Scientist: The target is the TATA-box-binding protein of Tetranychus urticae: MKYLQENCSIANIVTSFTLNNKLSREKIKEKFQFIEYPQRFSGGILKYLDGCLLIFDSGKIIVTGVQNISTAMILIDRFCSRYSDDIKYSTHKIVNITVCSQISGEFDYQKLLHHPGSSYEPELFPGIHLKLDKSKVIYIIFRTGKIIITGLKDLESIPDYCDLFDYEIRMKFI

The starting antibody Fv, numbered sequentially along each chain, is: VH: EVKLVESGGDLVKPGGSLKLSCAASGFIFSERDMSWVRQTPDKRLEWVATINPDGGSTYYPDSVKGRFTISRDNAKNTLYLQIDSLKSEDTAIYFCARLGLVKAFQYWGQGTSVTVSS VL: DIVMTQSPATLSVTPGDRVSLSCRASQTIGLNLHWYQQKSHESPRLLIKFVDMSNSGIPSRFSGSGSGSDFTLSINSVEPEDVGVYYCQNSNKGVYTFGGGTKLEIK

Co-folded model of the target and the binder:
């Protein structure tokens, strides 16, 4: 039997950074002329080929669209360096990790709908949303066997949540 | 890198008390089940305590229930074991261990030695 | 409590041998059985989860089998670094009990 961890790849890491001071929107626009400020979003958006920064006047910055932490660190360091000599991040934390994997072989998608942790609203979204514990981690399972694991807070926990799925669903339930 | 470092093991007399500590790093401590497992001089392994992430639930085997108290300080990333009414049978190396979601002990510290002798 | 019985107590082998270590539960535990290796002067290391699920980084020569109350850890070609004590652990019903261990030695 192929275990879920054997097919895993990291799809996205979302990291929050707290800077040592507030930011001036006027100065951000001066230094980063391609920044976007969409209507009904409280911050600016800097898009790059390898990731994206969501920049808030409070000094909070969200880095997303990256597949490893080192890319997030490069993006935040580049921002701080260009903005001013004295702005630095003081803390950071991973807010979310999203992992993609594949269930090997045939599985009973209809039986999975009856699991007590399942919810399925096909008019809104074509996948089953499944919770297996009290954490924020959610498994999203499609009829093709594609599975997304999201709500993870650190990379070292990925094997644990793959094992939990393999044990509770593939070995015990379906 | 997950790291667990125990301390507080000592030579104590029967009837005494001891508090063990385990410093955790390399993972989000406040989201994990944590356990203590001991190894007696004859090399047998015995689970002695488990605590859930927020500290609201604790579990013990009957052999130590009432004498052992597991606790945690999530702000300090530290796990504790209070051992009261020590008996010679409590002589062991005490390991701090992280209990996986699938109820296997995934990571172990190097242990701290407790000797109960008069 | 569920008693875990391991046999043999000691197993002396030549490198390259195929070996099997037995673990028996006093009542059925389904698939709730895990295996550990402890080398001299080290902490235990998780080898196998849920009877046959290899832990990350464990050599492919280690494999597990069994169900219910009878379980086996197999090493298909023993290497000198495999010397140590092997423990099985029950996790059924939230009570964690270990077998007494099997010591693996090289002749």
């Amino acid at each position: 039997m192929k275990y879920l961890q054997e097919n895993c790849s990291i799809a996205n890491i979302v990291t929050s950074f707290t800077l040592n001071n507030k930011l001036s929107r006027e100065k951000i626009k001066e230094k980063f002329q391609f920044i976007e400020y969409p209507q009904r979003f409280s911050g600016g958006i800097l898009k790059y080929l390898d990731g994206c920064l969501l920049i808030f006047d409070s000094g909070k910055i969200i880095v997303t669209g990256v597949q490893n932490i080192s890319t997030a660190m490069i993006l935040i360091d580049r921002f701080c360096s260009r903005y001013s000599d004295d702005i630095k991040y003081s803390t950071h934390k991973i807010v979310n990790i999203t992992v993609c994997s594949q269930i090997s072989g045939e599985f009973d998608y209809q039986k999975l709908l009856h699991h007590p942790g399942s919810s399925y609203e096909p008019e809104l979204f074509p996948g089953i949303h499944l919770k297996l514990d009290k954490s924020k981690v959610i498994y999203i399972i499609f009829r093709t066997g594609k599975i997304i694991i999201t709500g993870l807070k650190d990379l070292e926990s990925i094997p644990d949540y793959c094992d939990l799925f393999d044990y509770e669903i593939r070995m015990k339930f379906i | 890198e997950v790291k667990l470092v125990e301390s507080g093991g000592d030579l104590v007399k029967p009837g005494g008390s001891l508090k063990l500590s385990c410093a955790a790093s390399g993972f989000i401590f406040s989201e994990r089940d944590m356990s203590w497992v001991r190894q007696t001089p004859d090399k047998r392994l015995e689970w002695v305590a488990t605590i859930n992430p927020d500290g609201g639930s604790t579990y013990y085997p009957d052999s130590v229930k009432g004498r052992f108290t597991i606790s945690r300080d999530n702000a300090k990333n530290t796990l504790y074991l209070q051992i009261d009414s020590l008996k010679s049978e409590d002589t062991a190396i005490y390991f701090c261990a992280r209990l996986g979601l699938v109820k296997a002990f995934q990571y172990w510290g190097q242990g701290t030695s407790v000797t109960v002798s008069s | 409590d569920i008693v875990m019985t391991q046999s043999p107590a000691t197993l002396s082998v030549t490198p390259g041998d195929r070996v099997s270590l037995s673990c028996r539960a006093s009542q059925t535990i389904g698939l709730n059985l895990h295996w550990y290796q402890q080398k001299s002067h080290e902490s235990p290391r998780l080898l196998i989860k849920f009877v046959d699920m290899s832990n990350s980084g464990i050599p492919s020569r280690f494999s597990g089998s069994g169900s219910g109350s009878d379980f086996t850890l197999s090493i298909n070609s023993v290497e000198p670094e495999d010397v140590g004590v092997y423990y099985c652990q029950n996790s059924n019903k939230g009570v964690y009990t270990f077998g007494g261990g099997t010591k693996l030695e090289i002749k």

All structures and binding effects here are computed, and would need experiments to confirm them.

What does light G30->R do?

Colleague: It is predicted to stabilize the complex and becomes the incumbent. The glycine, in CDR-L1, has no lasting contact with the target. Arginine lies against target M171 and hydrogen-bonds to its backbone, so the added reach probably helps. Nearby, light L31 and F50 pick up target R170, and heavy V102 meets target Y167.

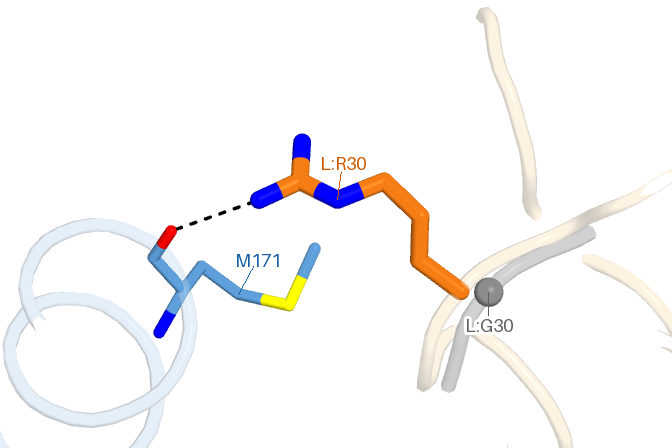
Light G30->R is shown with target M171, with the old side chain gray, the new one orange and the target's residues blue. The close-ups each come from a single predicted structure, whose polar contacts are dashed; the discussion ignores those that don't recur across predictions.

Scientist: How about light N32->D + light G94->N?

Colleague: The calculation favors the pair, and both are carried forward. In the incumbent, light N32 of CDR-L1 only grazes target Y167 and M171, whereas aspartate rests against Y167 and hydrogen-bonds to it. Light position 94, in CDR-L3, makes no steady contact either way. Elsewhere, light F50 settles against target D163 and R170, light D52 loses target Y3, and light M53 trades Y3 for target K2. A carboxylate is a good acceptor for a tyrosine hydroxyl, but this design cannot separate the mutations.

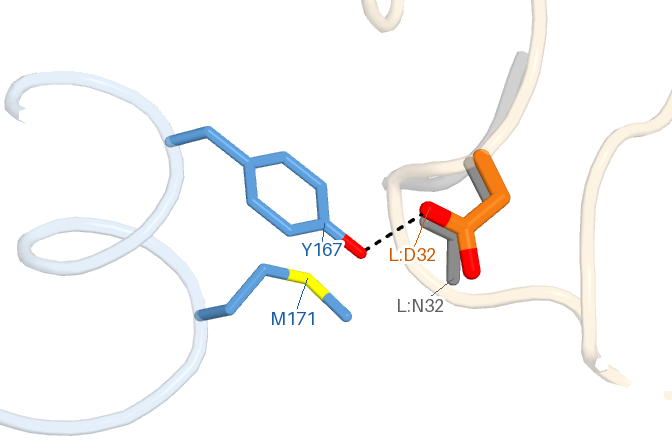
Light N32->D is shown with target Y167 and M171.

Scientist: And heavy L101->W?

Colleague: It is predicted to destabilize the complex severely, so leucine stays. This CDR-H3 residue nestles against D160, Y161 and L164 on a target helix. Tryptophan yields no reliable bound structure, so its contacts are unknown. Its ring may simply be too bulky for the spot.

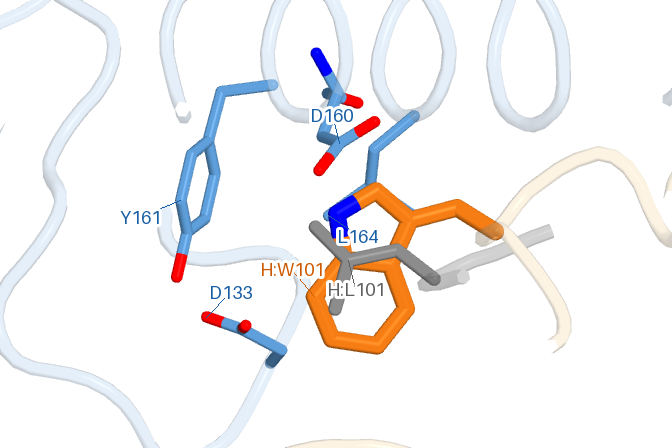
Heavy L101->W is shown with target D133, D160, Y161 and L164.

Scientist: What happens with light D32->V?

Colleague: Binding is predicted to diminish, and the incumbent keeps aspartate. Valine still touches target Y167 but cannot hydrogen-bond to it. Heavy V102 also loses that tyrosine, and light F50 loses target D163 and R170, though light M53 regains target Y3. This suggests that the polar bond matters beyond mere contact.

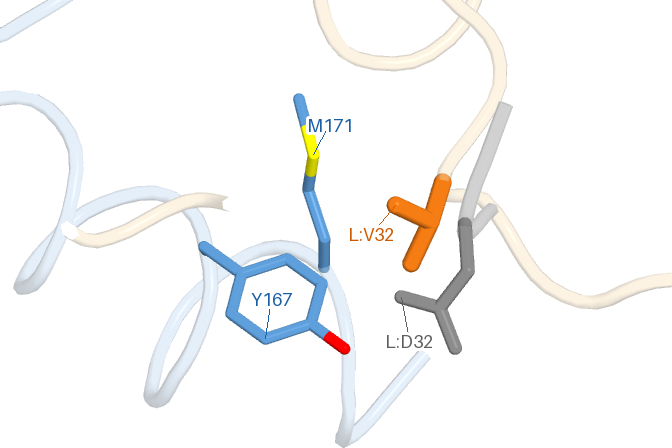
Light D32->V appears beside target Y167 and M171.

Scientist: What about heavy L101->G + light L31->F?

Colleague: That design is strongly disfavored by the calculation, and neither mutation is kept. Glycine removes the side chain that meets target D160, Y161 and L164, while phenylalanine replaces a CDR-L1 leucine lying against target R170 and M171. The antibody cannot be placed with confidence, and either mutation could be responsible. Together with the tryptophan result, it is consistent with heavy position 101 needing a medium-sized side chain.

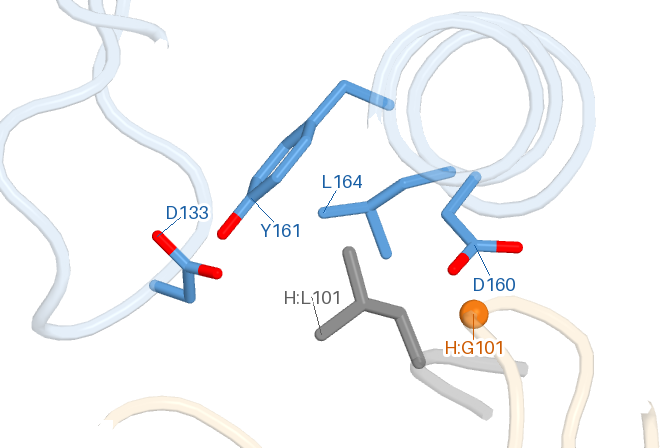
Heavy L101->G appears with target D133, D160, Y161 and L164.

Scientist: How does heavy E31->K + light L31->R fare?

Colleague: It is predicted to diminish binding sharply, so the incumbent stands. Heavy position 31, in CDR-H1, only skims target K153 with either residue. Light R31 gives up leucine's close fit on target R170 and M171, merely brushing M171 and Y3. Light D52 and M53 gain target Y3, but heavy I28 loses target K153, light R30 slips from its fit against M171, and light F50 loses target D163. New positive charges near target K153 and R170 may be repelled, though each mutation's share is unknown.

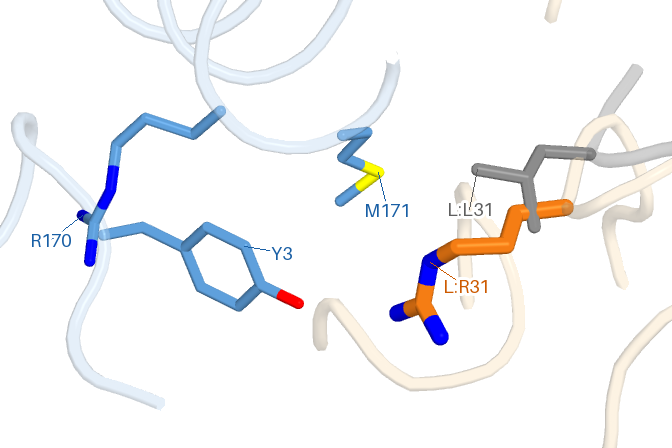
Light L31->R is shown with target Y3, R170 and M171.

Scientist: And light M53->K?

Colleague: This mutation is predicted to boost binding and joins the incumbent. The methionine, in CDR-L2, leans on target K2 and D166. Lysine instead lies against target Y3 and forms salt bridges with target D163 and D166. It is similarly long and flexible, but its positive tip suits this acidic patch, which apparently outweighs light F50 losing its fit against target R170.

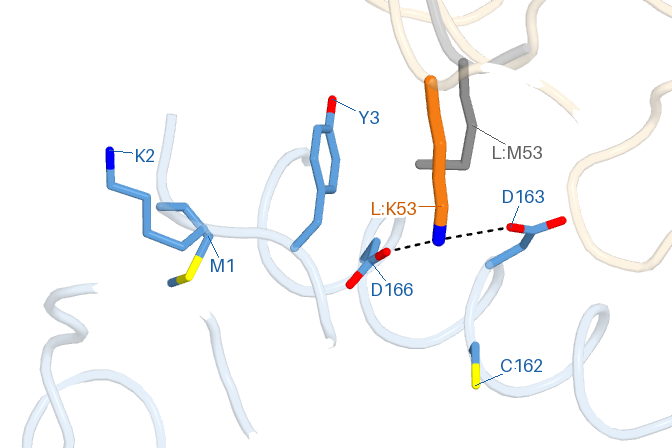
Light M53->K is shown among target residues including K2, Y3, D163 and D166.

Scientist: What does heavy G100->S do?

Colleague: Predicted binding is essentially unchanged, so glycine stays. This CDR-H3 position goes from no steady contact to a glancing one with target D160, while heavy V2 loses target E156. There seems to be room for serine, but little for it to do.

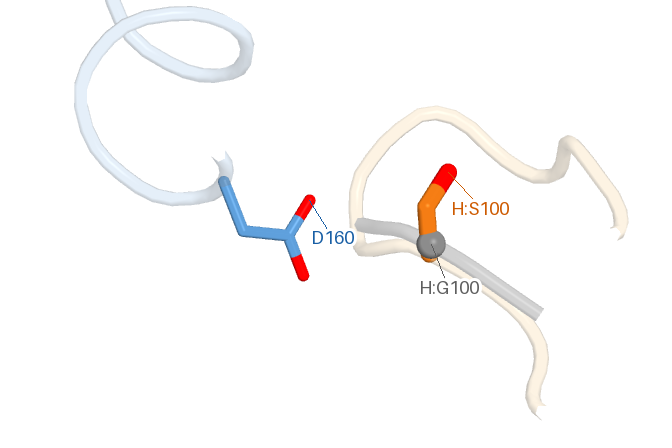
Heavy G100->S appears beside target D160.

Scientist: How about light R30->K?

Colleague: The calculation has no real preference, and arginine is retained. Lysine still rests on target M171 but lacks the hydrogen bond to its backbone. The earlier gain over glycine therefore probably owes more to a long side chain reaching M171 than to that bond.

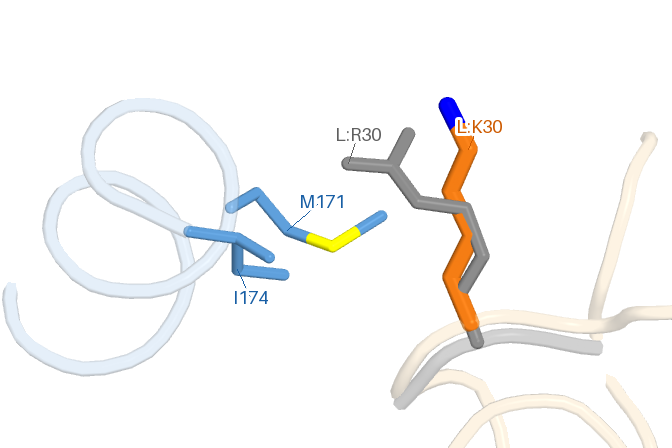
Light R30->K is shown with target M171 and I174.

Scientist: And light K93->N?

Colleague: It is predicted to leave stability about the same and is not adopted. Neither residue at this CDR-L3 position engages the target, so removing the charge presumably costs the interface little.

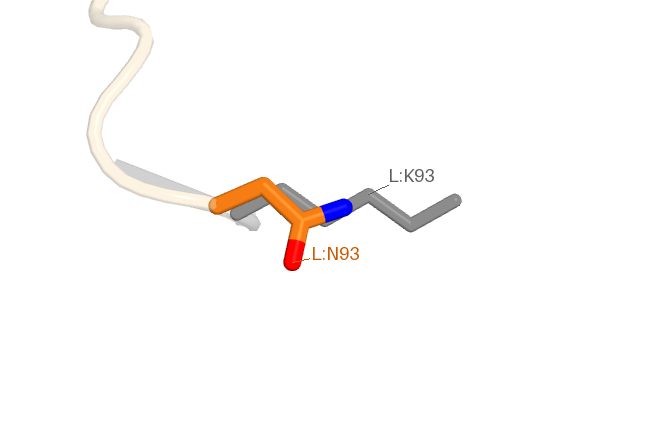
Light K93->N is shown with no target residue near enough to draw.

Scientist: What happens with light S54->R?

Colleague: It is neither favored nor disfavored, so serine remains. Although it follows light K53 in CDR-L2, neither serine nor arginine holds a contact with the target. Extra positive charge seems to add little without a partner in reach.

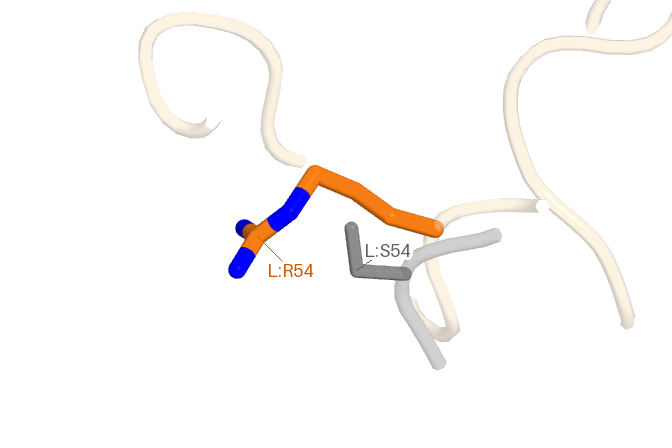
Light S54->R appears without any nearby target residue.

Scientist: What about heavy G26->H + light L31->T?

Colleague: Together they are predicted to destabilize the complex, and both are dropped. In CDR-H1, heavy G26 grazes target D154 and E156, and histidine grazes only E156. Light L31 fits against target R170, M171 and I174 in the incumbent, while threonine just brushes target Y167. Light R30 also loses its hold on M171, although light F50 gains that residue and heavy R32 forms a salt bridge with target D154. The shorter, more polar threonine may cover this greasy patch poorly, but its effect is not isolated.

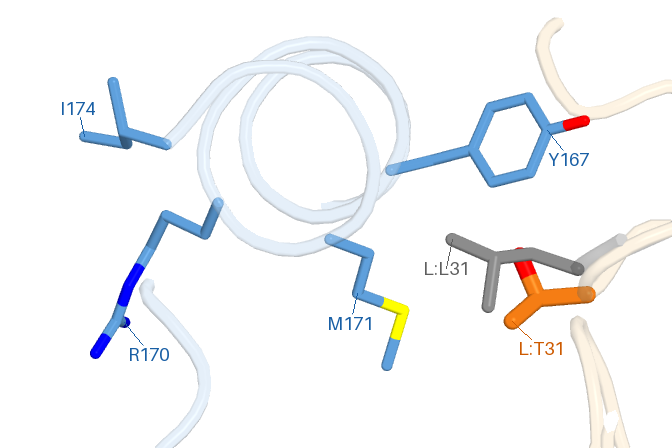
Light L31->T is shown with target Y167, R170, M171 and I174.

Scientist: How does heavy G56->S fare?

Colleague: Computed binding hardly moves, and the incumbent stands. This CDR-H2 position lies away from the target with either residue.

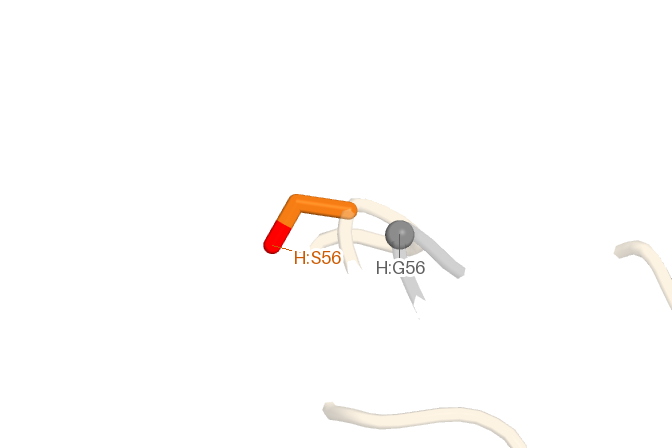
Heavy G56->S is shown with no target residue in drawing range.

Scientist: And light Y96->F?

Colleague: The calculation rates it about level with the incumbent, so tyrosine stays. Neither ring in CDR-L3 makes a lasting target contact, so the hydroxyl appears to contribute little to the interface.

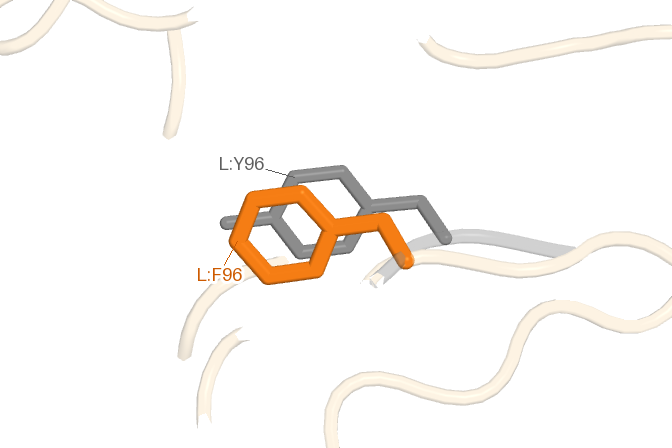
Light Y96->F appears with no target residue close by.

Scientist: What does heavy E31->D do?

Colleague: It makes no appreciable difference to predicted binding and is not kept. The shorter aspartate gives up glutamate's faint touch on target K153, while light L31 gains target Y167. That faint touch seems dispensable.

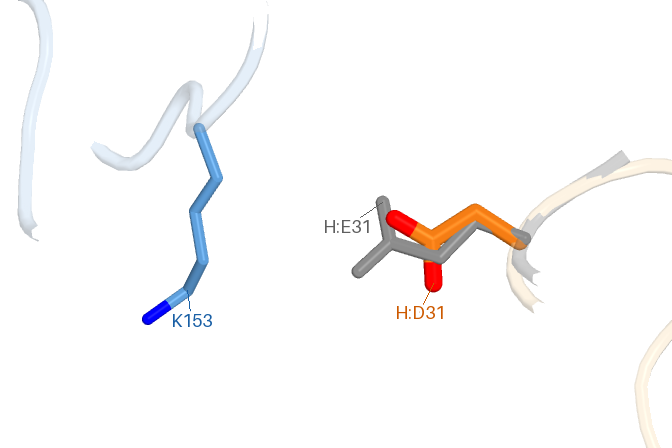
Heavy E31->D is shown with target K153.

Scientist: Which design comes out best overall?

Colleague: The one carrying light G30->R + light N32->D + light M53->K + light G94->N, which is predicted to boost binding greatly over the start and has a confidently modelled interface. Its sequence is: VH: EVKLVESGGDLVKPGGSLKLSCAASGFIFSERDMSWVRQTPDKRLEWVATINPDGGSTYYPDSVKGRFTISRDNAKNTLYLQIDSLKSEDTAIYFCARLGLVKAFQYWGQGTSVTVSS VL: DIVMTQSPATLSVTPGDRVSLSCRASQTIRLDLHWYQQKSHESPRLLIKFVDKSNSGIPSRFSGSGSGSDFTLSINSVEPEDVGVYYCQNSNKNVYTFGGGTKLEIK

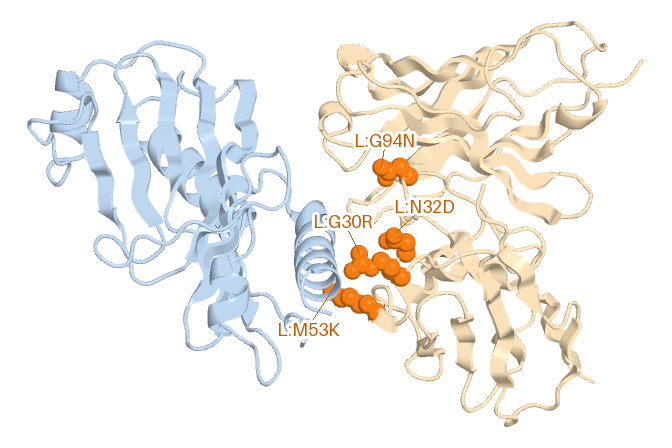
The whole final complex is shown with the target pale blue, the antibody pale orange and the side chains that differ from the start as orange spheres.

Scientist: So what does this target want from a binder?

Colleague: The predictions favor positive charges placed directly against its acidic helix: heavy R32 and R98 at target E156 and D160, light K49 at target D163, and light K53 at D163 and D166. Heavy Q106 adds a hydrogen bond to target D160. They also favor acceptors for the target's tyrosines, with light D32 at Y167 and light D52 at Y3, the latter also pairing with target R170.

Around these, they favor well-fitted nonpolar side chains: heavy L101 against target Y161 and L164, heavy V102 and light F50 against target Y167, and heavy I28 against target K153 and D154. Light position 30 does well with a long arginine or lysine reaching target M171.

They argue against tryptophan at heavy 101 and valine at light 32. Shrinking heavy L101 or replacing light L31, which covers target R170, M171 and I174, also looks risky, though that evidence comes only from paired mutations. Single mutations at positions out of the target's reach are predicted to gain little.